Mutating a minibinder against a DUF1810-domain protein

A phenylalanine on a short helix stood out in the chosen site of the target, a DUF1810-domain-containing protein. Near it lay a proline, a threonine and a second phenylalanine, with histidines and tryptophans further along the surface. All structures and outcomes here were computed, and none was tested by experiment.

Target sequence: MSTTSPSSPADTHNLSRFLHAQDHNSTYRRALSEIRAGRKRSHWMWFVFPQLAGLSPSPSPTARFFAIRSLAEAEAYLSHPVLGARLREISTAVLREGRQAGSVGGLMGGEVDVDKLRSCMTLFKRVVDGKEGKGVEEGDRIFEEVLGRWFGGEEDRRTGEVLAERGEGR

Starting binder, 69 residues: EDEDEDEEDANLSIEEVVQKLEAYGVPVSMFANTLAAIKGASPEERRRLKRELLAVGREMSKKGIKFAQ

Backbone model:
């Protein structure tokens, strides 16, 4: 990563916070390895499976820091050559390994992280839905597939409500 | 409740904030844009941003999120 010029806001949404958290100490590789081994074992959900801001009236400081603040930010995240590729990759691993582990709850280690997963998949499915077929990439179906396989096809209701409240969703 | 830490955090210098983030073991680089924003912010916004950064550092440290140097 080159030095960012202070005269040009190249990272309007501050996506670098995700990159730095994921790159430091190979945290993304560790997250992927844990999922591929069939069980999440360390804490990385906030910045590997980010959630929309506003889902809770009293988010934790870390949840607030890594919250995706708008559909535009989520679009930028998914279009990012590193972050988008990683999200598609690890979501694919969740789909595959959740099947092997017998449940997504077993894979993720509890309801809190299952809820974060559902919320993240809902947000990025909505990004893909908003493209209306234009510019949809091969791996973009993964978010809907995870919802279908592990959540009965049901979106996280709060994510939809917050998007609608902001005039960003259907 | 962390209200006492929030008030102490708000009064720290930028250098002290960075030192505490390093002590928590989180990469200061992920806060680079927020630290830059502190330098240009109003006094009240600076206090808020300092509290937010250090609260993140404390929470990540408590959860054992390791960012080895």
């Amino acid at each position: 990563m080159s030095t960012t010029s202070p005269s040009s806001p190249a990272d309007t949404h501050n996506l670098s916070r995700f990159l730095h958290a994921q790159d430091h100490n190979s945290t993304y590789r560790r997250a992927l390895s844990e999922i591929r081994a069939g069980r999440k074992r360390s804490h990385w959900m906030w910045f590997v499976f980010p959630q929309l801001a506003g889902l809770s009236p009293s988010p934790s400081p870390t949840a607030r820091f890594f919250a995706i603040r708008s559909l535009a930010e989520a679009e930028a995240y998914l279009s990012h050559p590193v972050l988008g590729a990683r999200l598609r990759e690890i979501s694919t691993a969740v789909l595959r390994e959740g099947r092997q582990a017998g449940s997504v709850g077993g894979l993720m280690g509890g309801e809190v992280d299952v809820d974060k997963l559902r919320s993240c998949m809902t947000l990025f499915k909505r990004v893909v839905d908003g493209k209306e077929g234009k510019g949809v990439e091969e791996g973009d179906r993964i978010f809907e597939e995870v919802l279908g396989r592990w959540f009965g096809g049901e979106e996280d209701r709060r994510t939809g409500e917050v998007l609608a409240e902001r005039g960003e969703g259907r | 409740e962390d209200e006492d830490e929030d008030e102490e955090d708000a009064n720290l210098s930028i250098e002290e904030v960075v030192q505490k983030l390093e002590a928590y073991g989180v990469p200061v680089s992920m806060f680079a844009n927020t630290l830059a924003a502190i330098k240009g912010a109003s006094p009240e916004e600076r206090r808020r941003l300092k509290r937010e950064l250090l609260a993140v550092g404390r929470e990540m440290s408590k959860k054992g999120i390791k960012f080895a140097q």

The binder's third helix reached that phenylalanine, target Phe65, through Phe31, while its fourth helix lay along target Pro61 and Thr62. Each variant was made from, and compared with, the working design, the best one up to that point.

1. Alanine 55 to isoleucine was paired with glutamate 59 to glutamine. Ala55 had rested on target Pro61, while Glu59 had packed against target Trp46 and hydrogen-bonded to target Ser60 and Thr62. Predicted affinity fell sharply. Ile55 still met Pro61, but Gln59 retained only the Thr62 bonds. Either the added bulk or the lost charge may have been responsible.

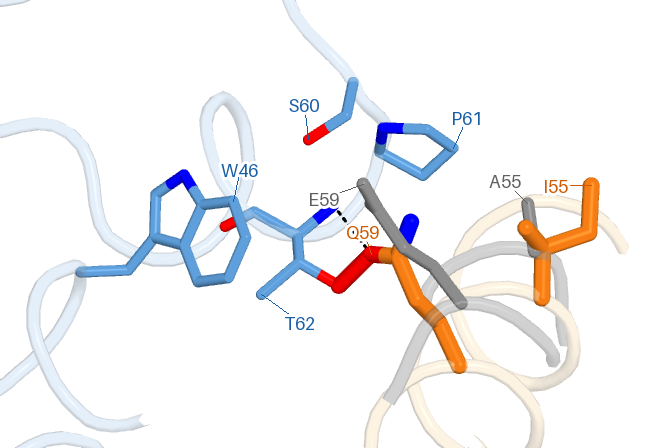
Binder positions 55 and 59 mutated to isoleucine and glutamine near target Trp46, Ser60, Pro61 and Thr62, with old side chains gray, new ones orange and target residues blue. Only one of the repeated predictions is pictured each time, with dashes for its possible hydrogen bonds; the discussion ignores those that don't recur across predictions.

2. Alanine 68 to lysine altered a residue in the binder's tail that had no steady target contact. The mutation was predicted to be tolerated but was not kept. The lysine only grazed target Asn25, probably remaining mostly in solvent.

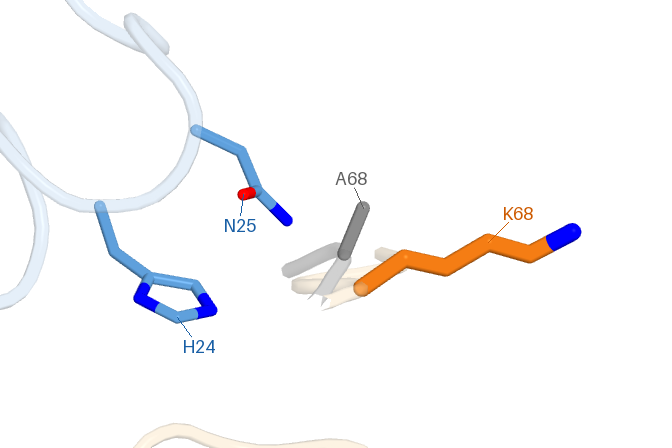
Alanine 68 to lysine, near target His24 and Asn25.

3. The same unengaged position took another cation, alanine 68 to arginine. The ranking hardly moved. Arg68 approached the like charge of target Arg30, a repulsion that a flexible tail could presumably accommodate.

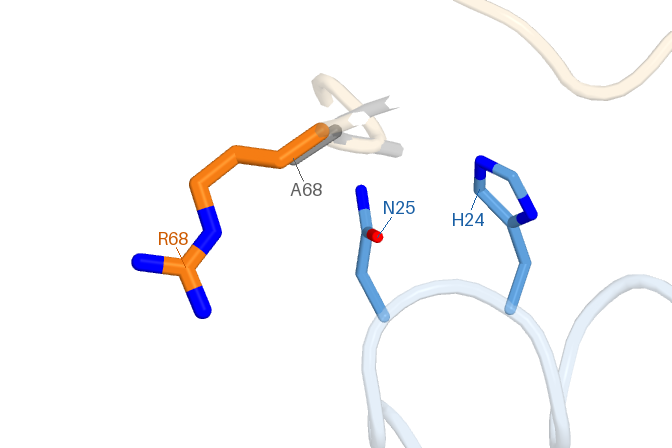
Alanine 68 to arginine, near target His24 and Asn25.

4. Glutamate 52 to tyrosine accompanied valine 56 to methionine. Glu52 had brushed target Arg64, and Val56 had nestled among target Pro61, Thr62 and Phe65. This variant was expected to be a much weaker binder, and it could not be placed reliably on the target. Crowding by either larger side chain was a possible cause.

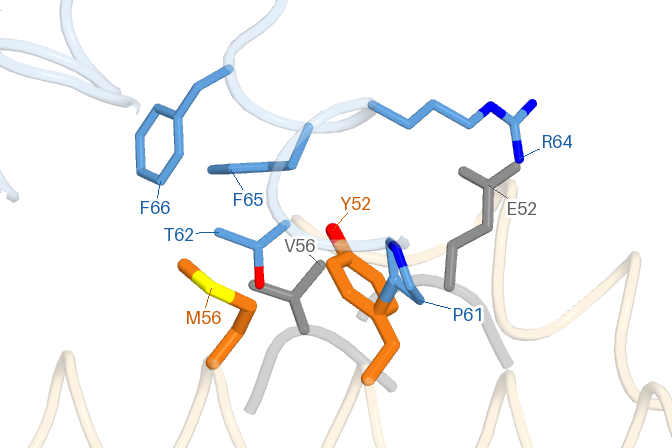
Tyrosine at 52 and methionine at 56, with target Pro61, Thr62, Arg64, Phe65 and Phe66.

5. Lysine 63 to glutamate reversed the charge of a fourth-helix residue lying against target His43 and Trp46. Predicted affinity rose, and the variant became the working design. Glu63 touched the same two residues, so contacts did not explain the gain. An acid may have better suited a site bearing several arginines and histidines.

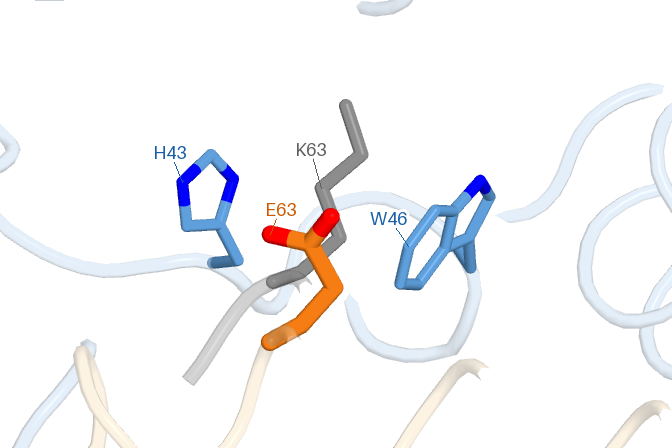
Lysine 63 to glutamate, beside target His43 and Trp46.

6. Glutamate 52 to leucine removed what was now a salt bridge to target Arg64. The variant ranked about level and was set aside. Leu52 packed on target Pro61, while binder Met30 and Leu53 gained contact with target His20 and Phe65, respectively. The new packing may have offset the lost ion pair.

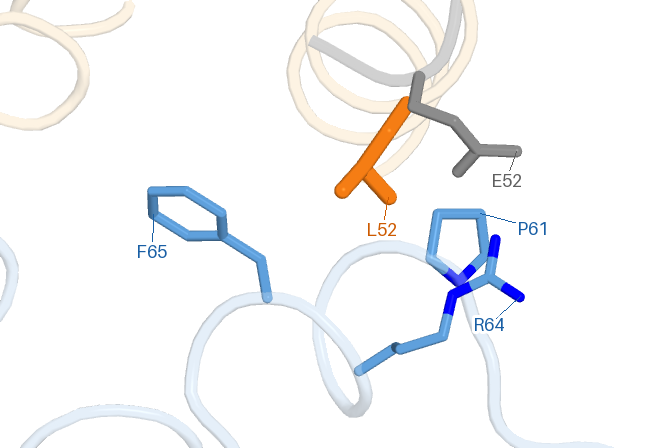
Glutamate 52 to leucine, with target Pro61, Arg64 and Phe65.

7. Asparagine 33 to arginine came with lysine 66 to proline. Asn33, in the third helix, had hydrogen-bonded to target Asn14; Lys66, in the tail, had leaned on target His43. The pair was predicted to be advantageous and entered the working design. Arg33 packed on Asn14 and bonded to the backbone of target Asp11, whereas Pro66 made only glancing contacts. Binder Ile65 gained target Trp46, binder Phe67 exchanged His43 for target Ala21, and binder Met60 packed on target Thr62. Arginine's reach or a stiffer tail could have helped, but neither mutation was tested alone.

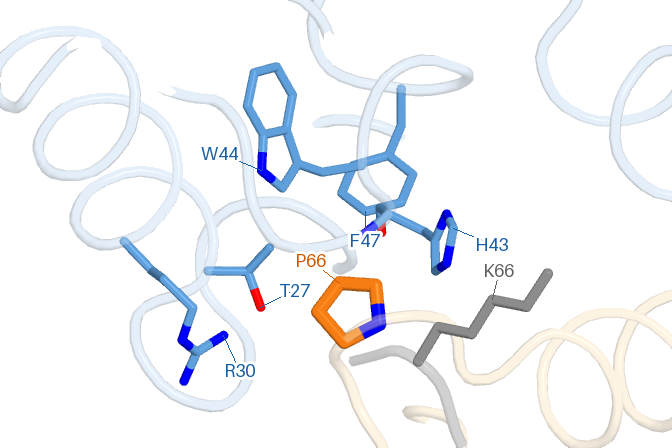
Lysine 66 to proline near target Thr27, Arg30, His43, Trp44 and Phe47, with the old binder superimposed on the new pose.

8. Glutamine 19 to alanine, at a second-helix position without steady target contact, was combined with glutamate 52 to leucine, which again removed the bridge to target Arg64. The variant ranked lower. Ala19 remained unengaged, Leu52 merely skimmed target Pro61 and Arg64, and binder Met30 lost target Phe65. This time little seemed to compensate for the bridge.

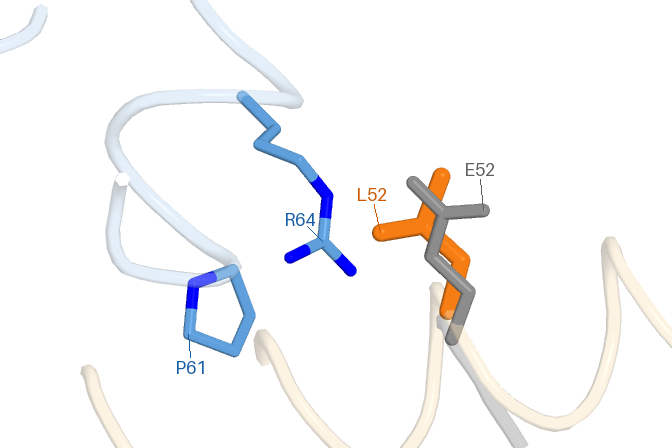
Glutamate 52 to leucine, near target Pro61 and Arg64.

9. Threonine 34 to glutamine lengthened a third-helix residue that had just reached target Phe65. Predicted affinity was essentially unchanged, and threonine stayed. Gln34 packed on the ring, but a polar side chain there apparently added little.

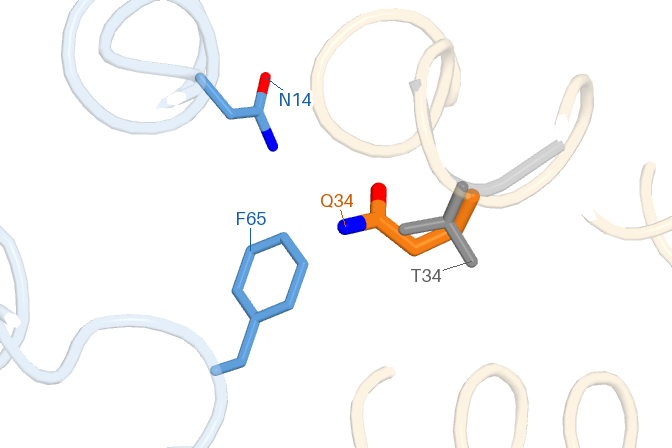
Threonine 34 to glutamine, with target Asn14 and Phe65.

10. Methionine 30 to isoleucine changed a residue set among target Arg17, Ala21, Phe65 and Phe66. The score favored neither version, so methionine remained. Ile30 kept the last three partners and traded Arg17 for target His20. The backbone of binder Pro66 gained a hydrogen bond to target Asn25, while binder Ser29 lost its bond to His20 and binder Met60 left target Thr62. Gains and losses seemed to balance.

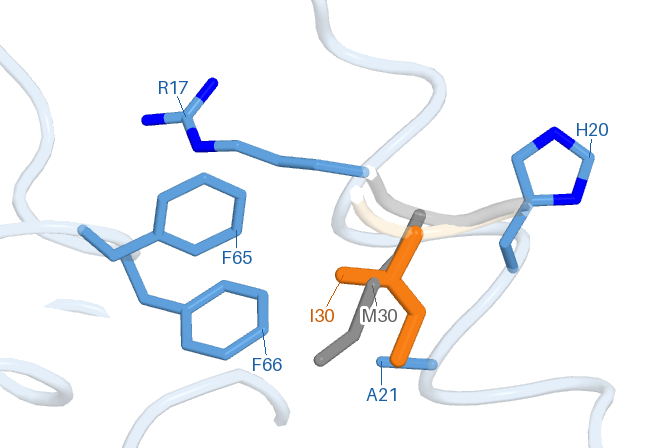
Methionine 30 to isoleucine, among target Arg17, His20, Ala21, Phe65 and Phe66.

11. Valine 56 to alanine was joined by isoleucine 65 to threonine. The valine had contacted target Pro61, Thr62 and Phe65, and the isoleucine target Trp46 and Phe47. Together they were predicted to be severely damaging. Ala56 reached only Pro61, and Thr65 left both aromatic rings, barely meeting target His43. Two hydrophobic anchors had probably been weakened at once.

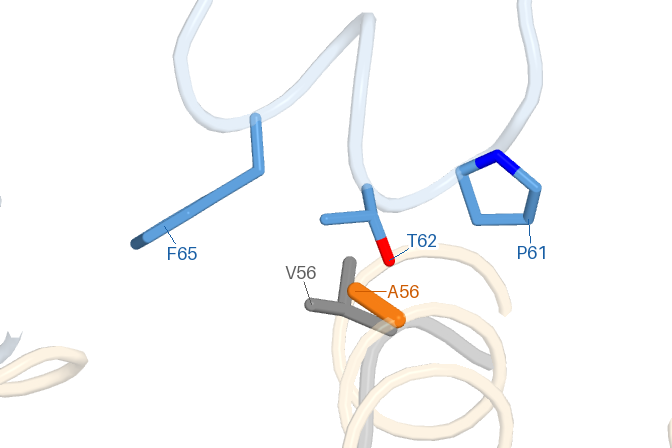
Valine 56 to alanine, with target Pro61, Thr62 and Phe65.

12. Glutamate 52 to leucine was tried alone on the current working design, where Glu52 paired with target Arg64. It was inferior by the score. Leu52 made only slight contact with Arg64 and target Pro61, so the eighth variant's decline needed no contribution from position 19. Leucine seemed to replace the salt bridge adequately only when new packing formed, as in the sixth.

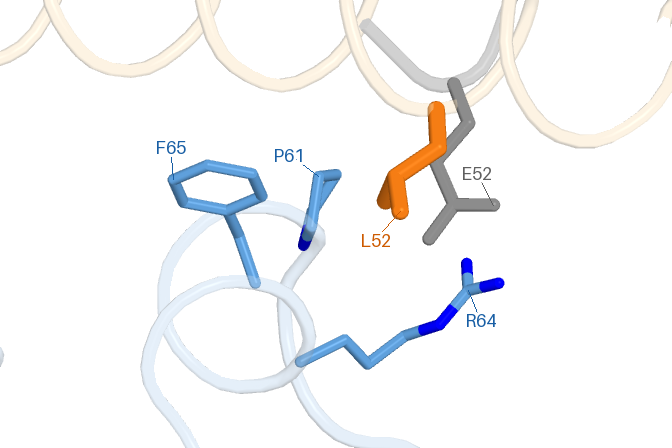
Glutamate 52 to leucine, beside target Pro61, Arg64 and Phe65.

13. Valine 56 to alanine returned, now with glutamate 63 to lysine. Val56 had sat against target Pro61, Thr62 and Phe65, while Glu63 by then only brushed target His43. Predicted affinity dropped steeply, and no dependable binding arrangement emerged. Reduced packing and the restored positive charge may have compounded each other.

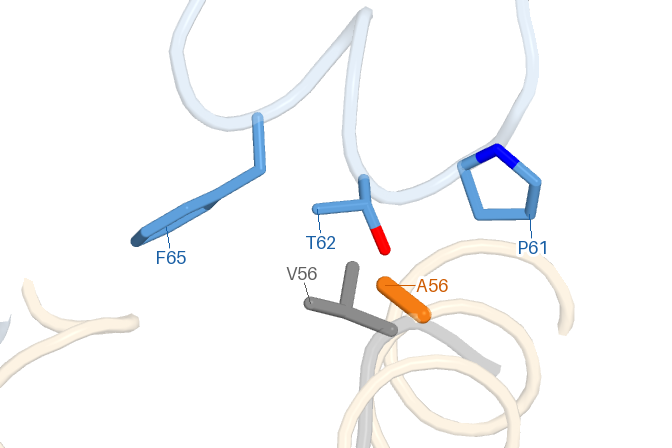
Valine 56 to alanine, near target Pro61, Thr62 and Phe65.

14. Valine 56 to alanine was then made by itself, at the same three-residue contact. The variant was expected to be a weaker binder, though by less than either double mutant containing it. Ala56 kept target Pro61 but lost Thr62 and Phe65, suggesting that valine's two methyl groups filled useful space. The steeper falls implied further costs from Thr65 and Lys63 in the binder.

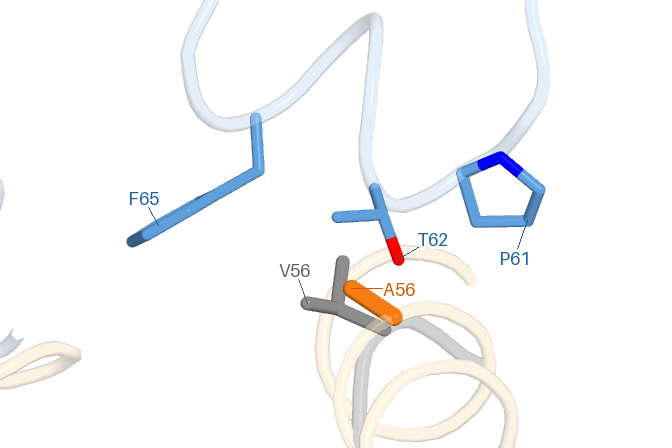
Alanine replacing valine 56, opposite target Pro61, Thr62 and Phe65.

15. Aspartate 6 to arginine, in the first helix and without steady target contact, accompanied threonine 34 to glutamine at the edge of target Phe65. The combination was predicted to be tolerated and was not adopted. Arg6 found no partner, and Gln34 again packed on Phe65 without evident benefit.

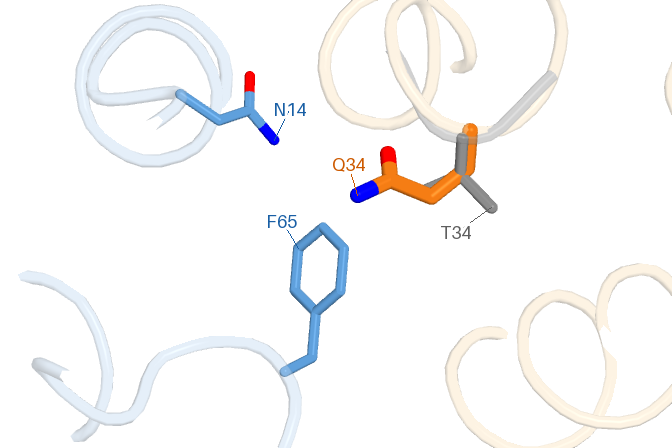
Threonine 34 to glutamine, near target Asn14 and Phe65.

16. Alanine 68 to valine gave the unengaged tail position a branched hydrophobic group. It ranked alongside the working design, which was retained. Val68 glanced off target Asn25 and Arg30, probably too peripheral to matter, like the earlier cations.

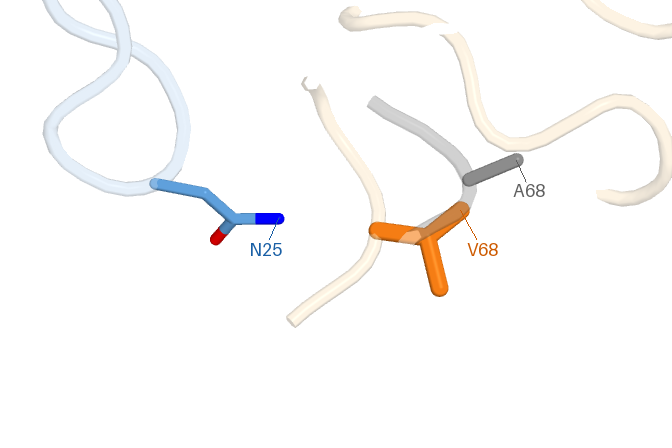
Alanine 68 to valine, near target Asn25.

17. Arginine 33 to glutamate was made with phenylalanine 67 to threonine. Arg33 had engaged target Asn14 and the Asp11 backbone, and Phe67 had packed against target Ala21, His24 and Phe47. The variant ranked far lower. Glu33 hydrogen-bonded to Asn14 but lost Asp11, Thr67 held no steady contact, and binder Ile65 lost target Trp46. Removing the ring plausibly loosened the tail, although the charge reversal could also have contributed.

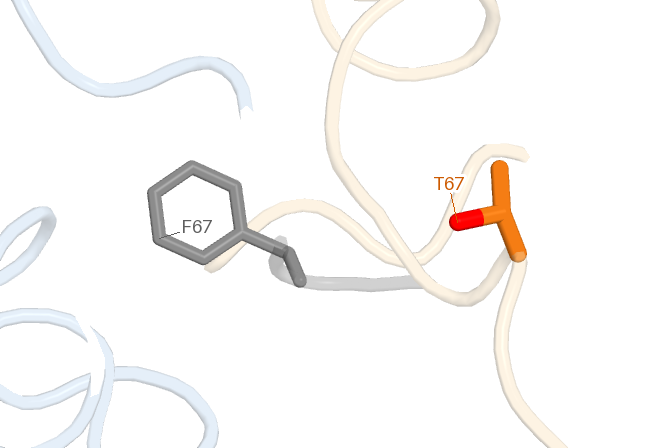
Phenylalanine 67 to threonine, with the old binder superimposed on the new pose and no target residue close enough to draw.

The seventh variant was the best overall, carrying lysine 63 to glutamate, asparagine 33 to arginine and lysine 66 to proline. It ranked above the starting binder, with a confidently predicted interface.

Final sequence: EDEDEDEEDANLSIEEVVQKLEAYGVPVSMFARTLAAIKGASPEERRRLKRELLAVGREMSKEGIPFAQ

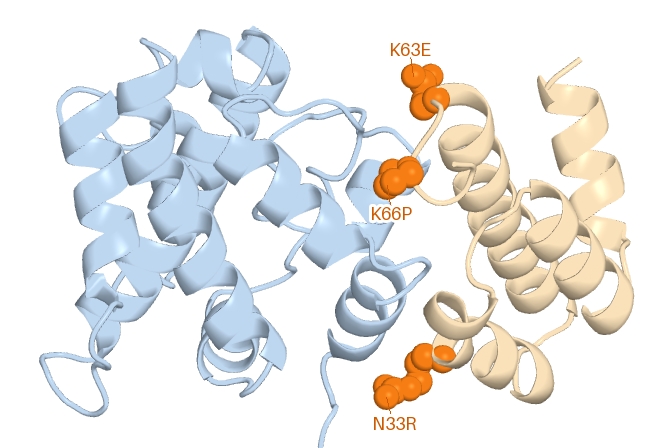
The final complex, with the target pale blue, the binder pale orange and side chains that differ from the start as orange spheres.

The predictions favored a hydrophobic center around target Phe65 and Phe66, supplied by binder Phe31, Met60, methionine or isoleucine at 30, and Val56. Position 56 needed more than alanine. In the tail, binder Ile65 and Phe67 covered target Trp46, Phe47 and His24, although the evidence for each came from double mutants.

Around this center, the predictions favored binder Glu52 opposite target Arg64, glutamate over lysine at 63, and Arg33 together with Pro66. Binder Glu59 supplied hydrogen bonds to target Ser60 and Thr62, and positions 34 and 68 accepted the mutations tried. The changes to avoid were shrinking the hydrophobic anchors, removing the fourth helix's interface acids and, less certainly, adding bulk at 55 or 56.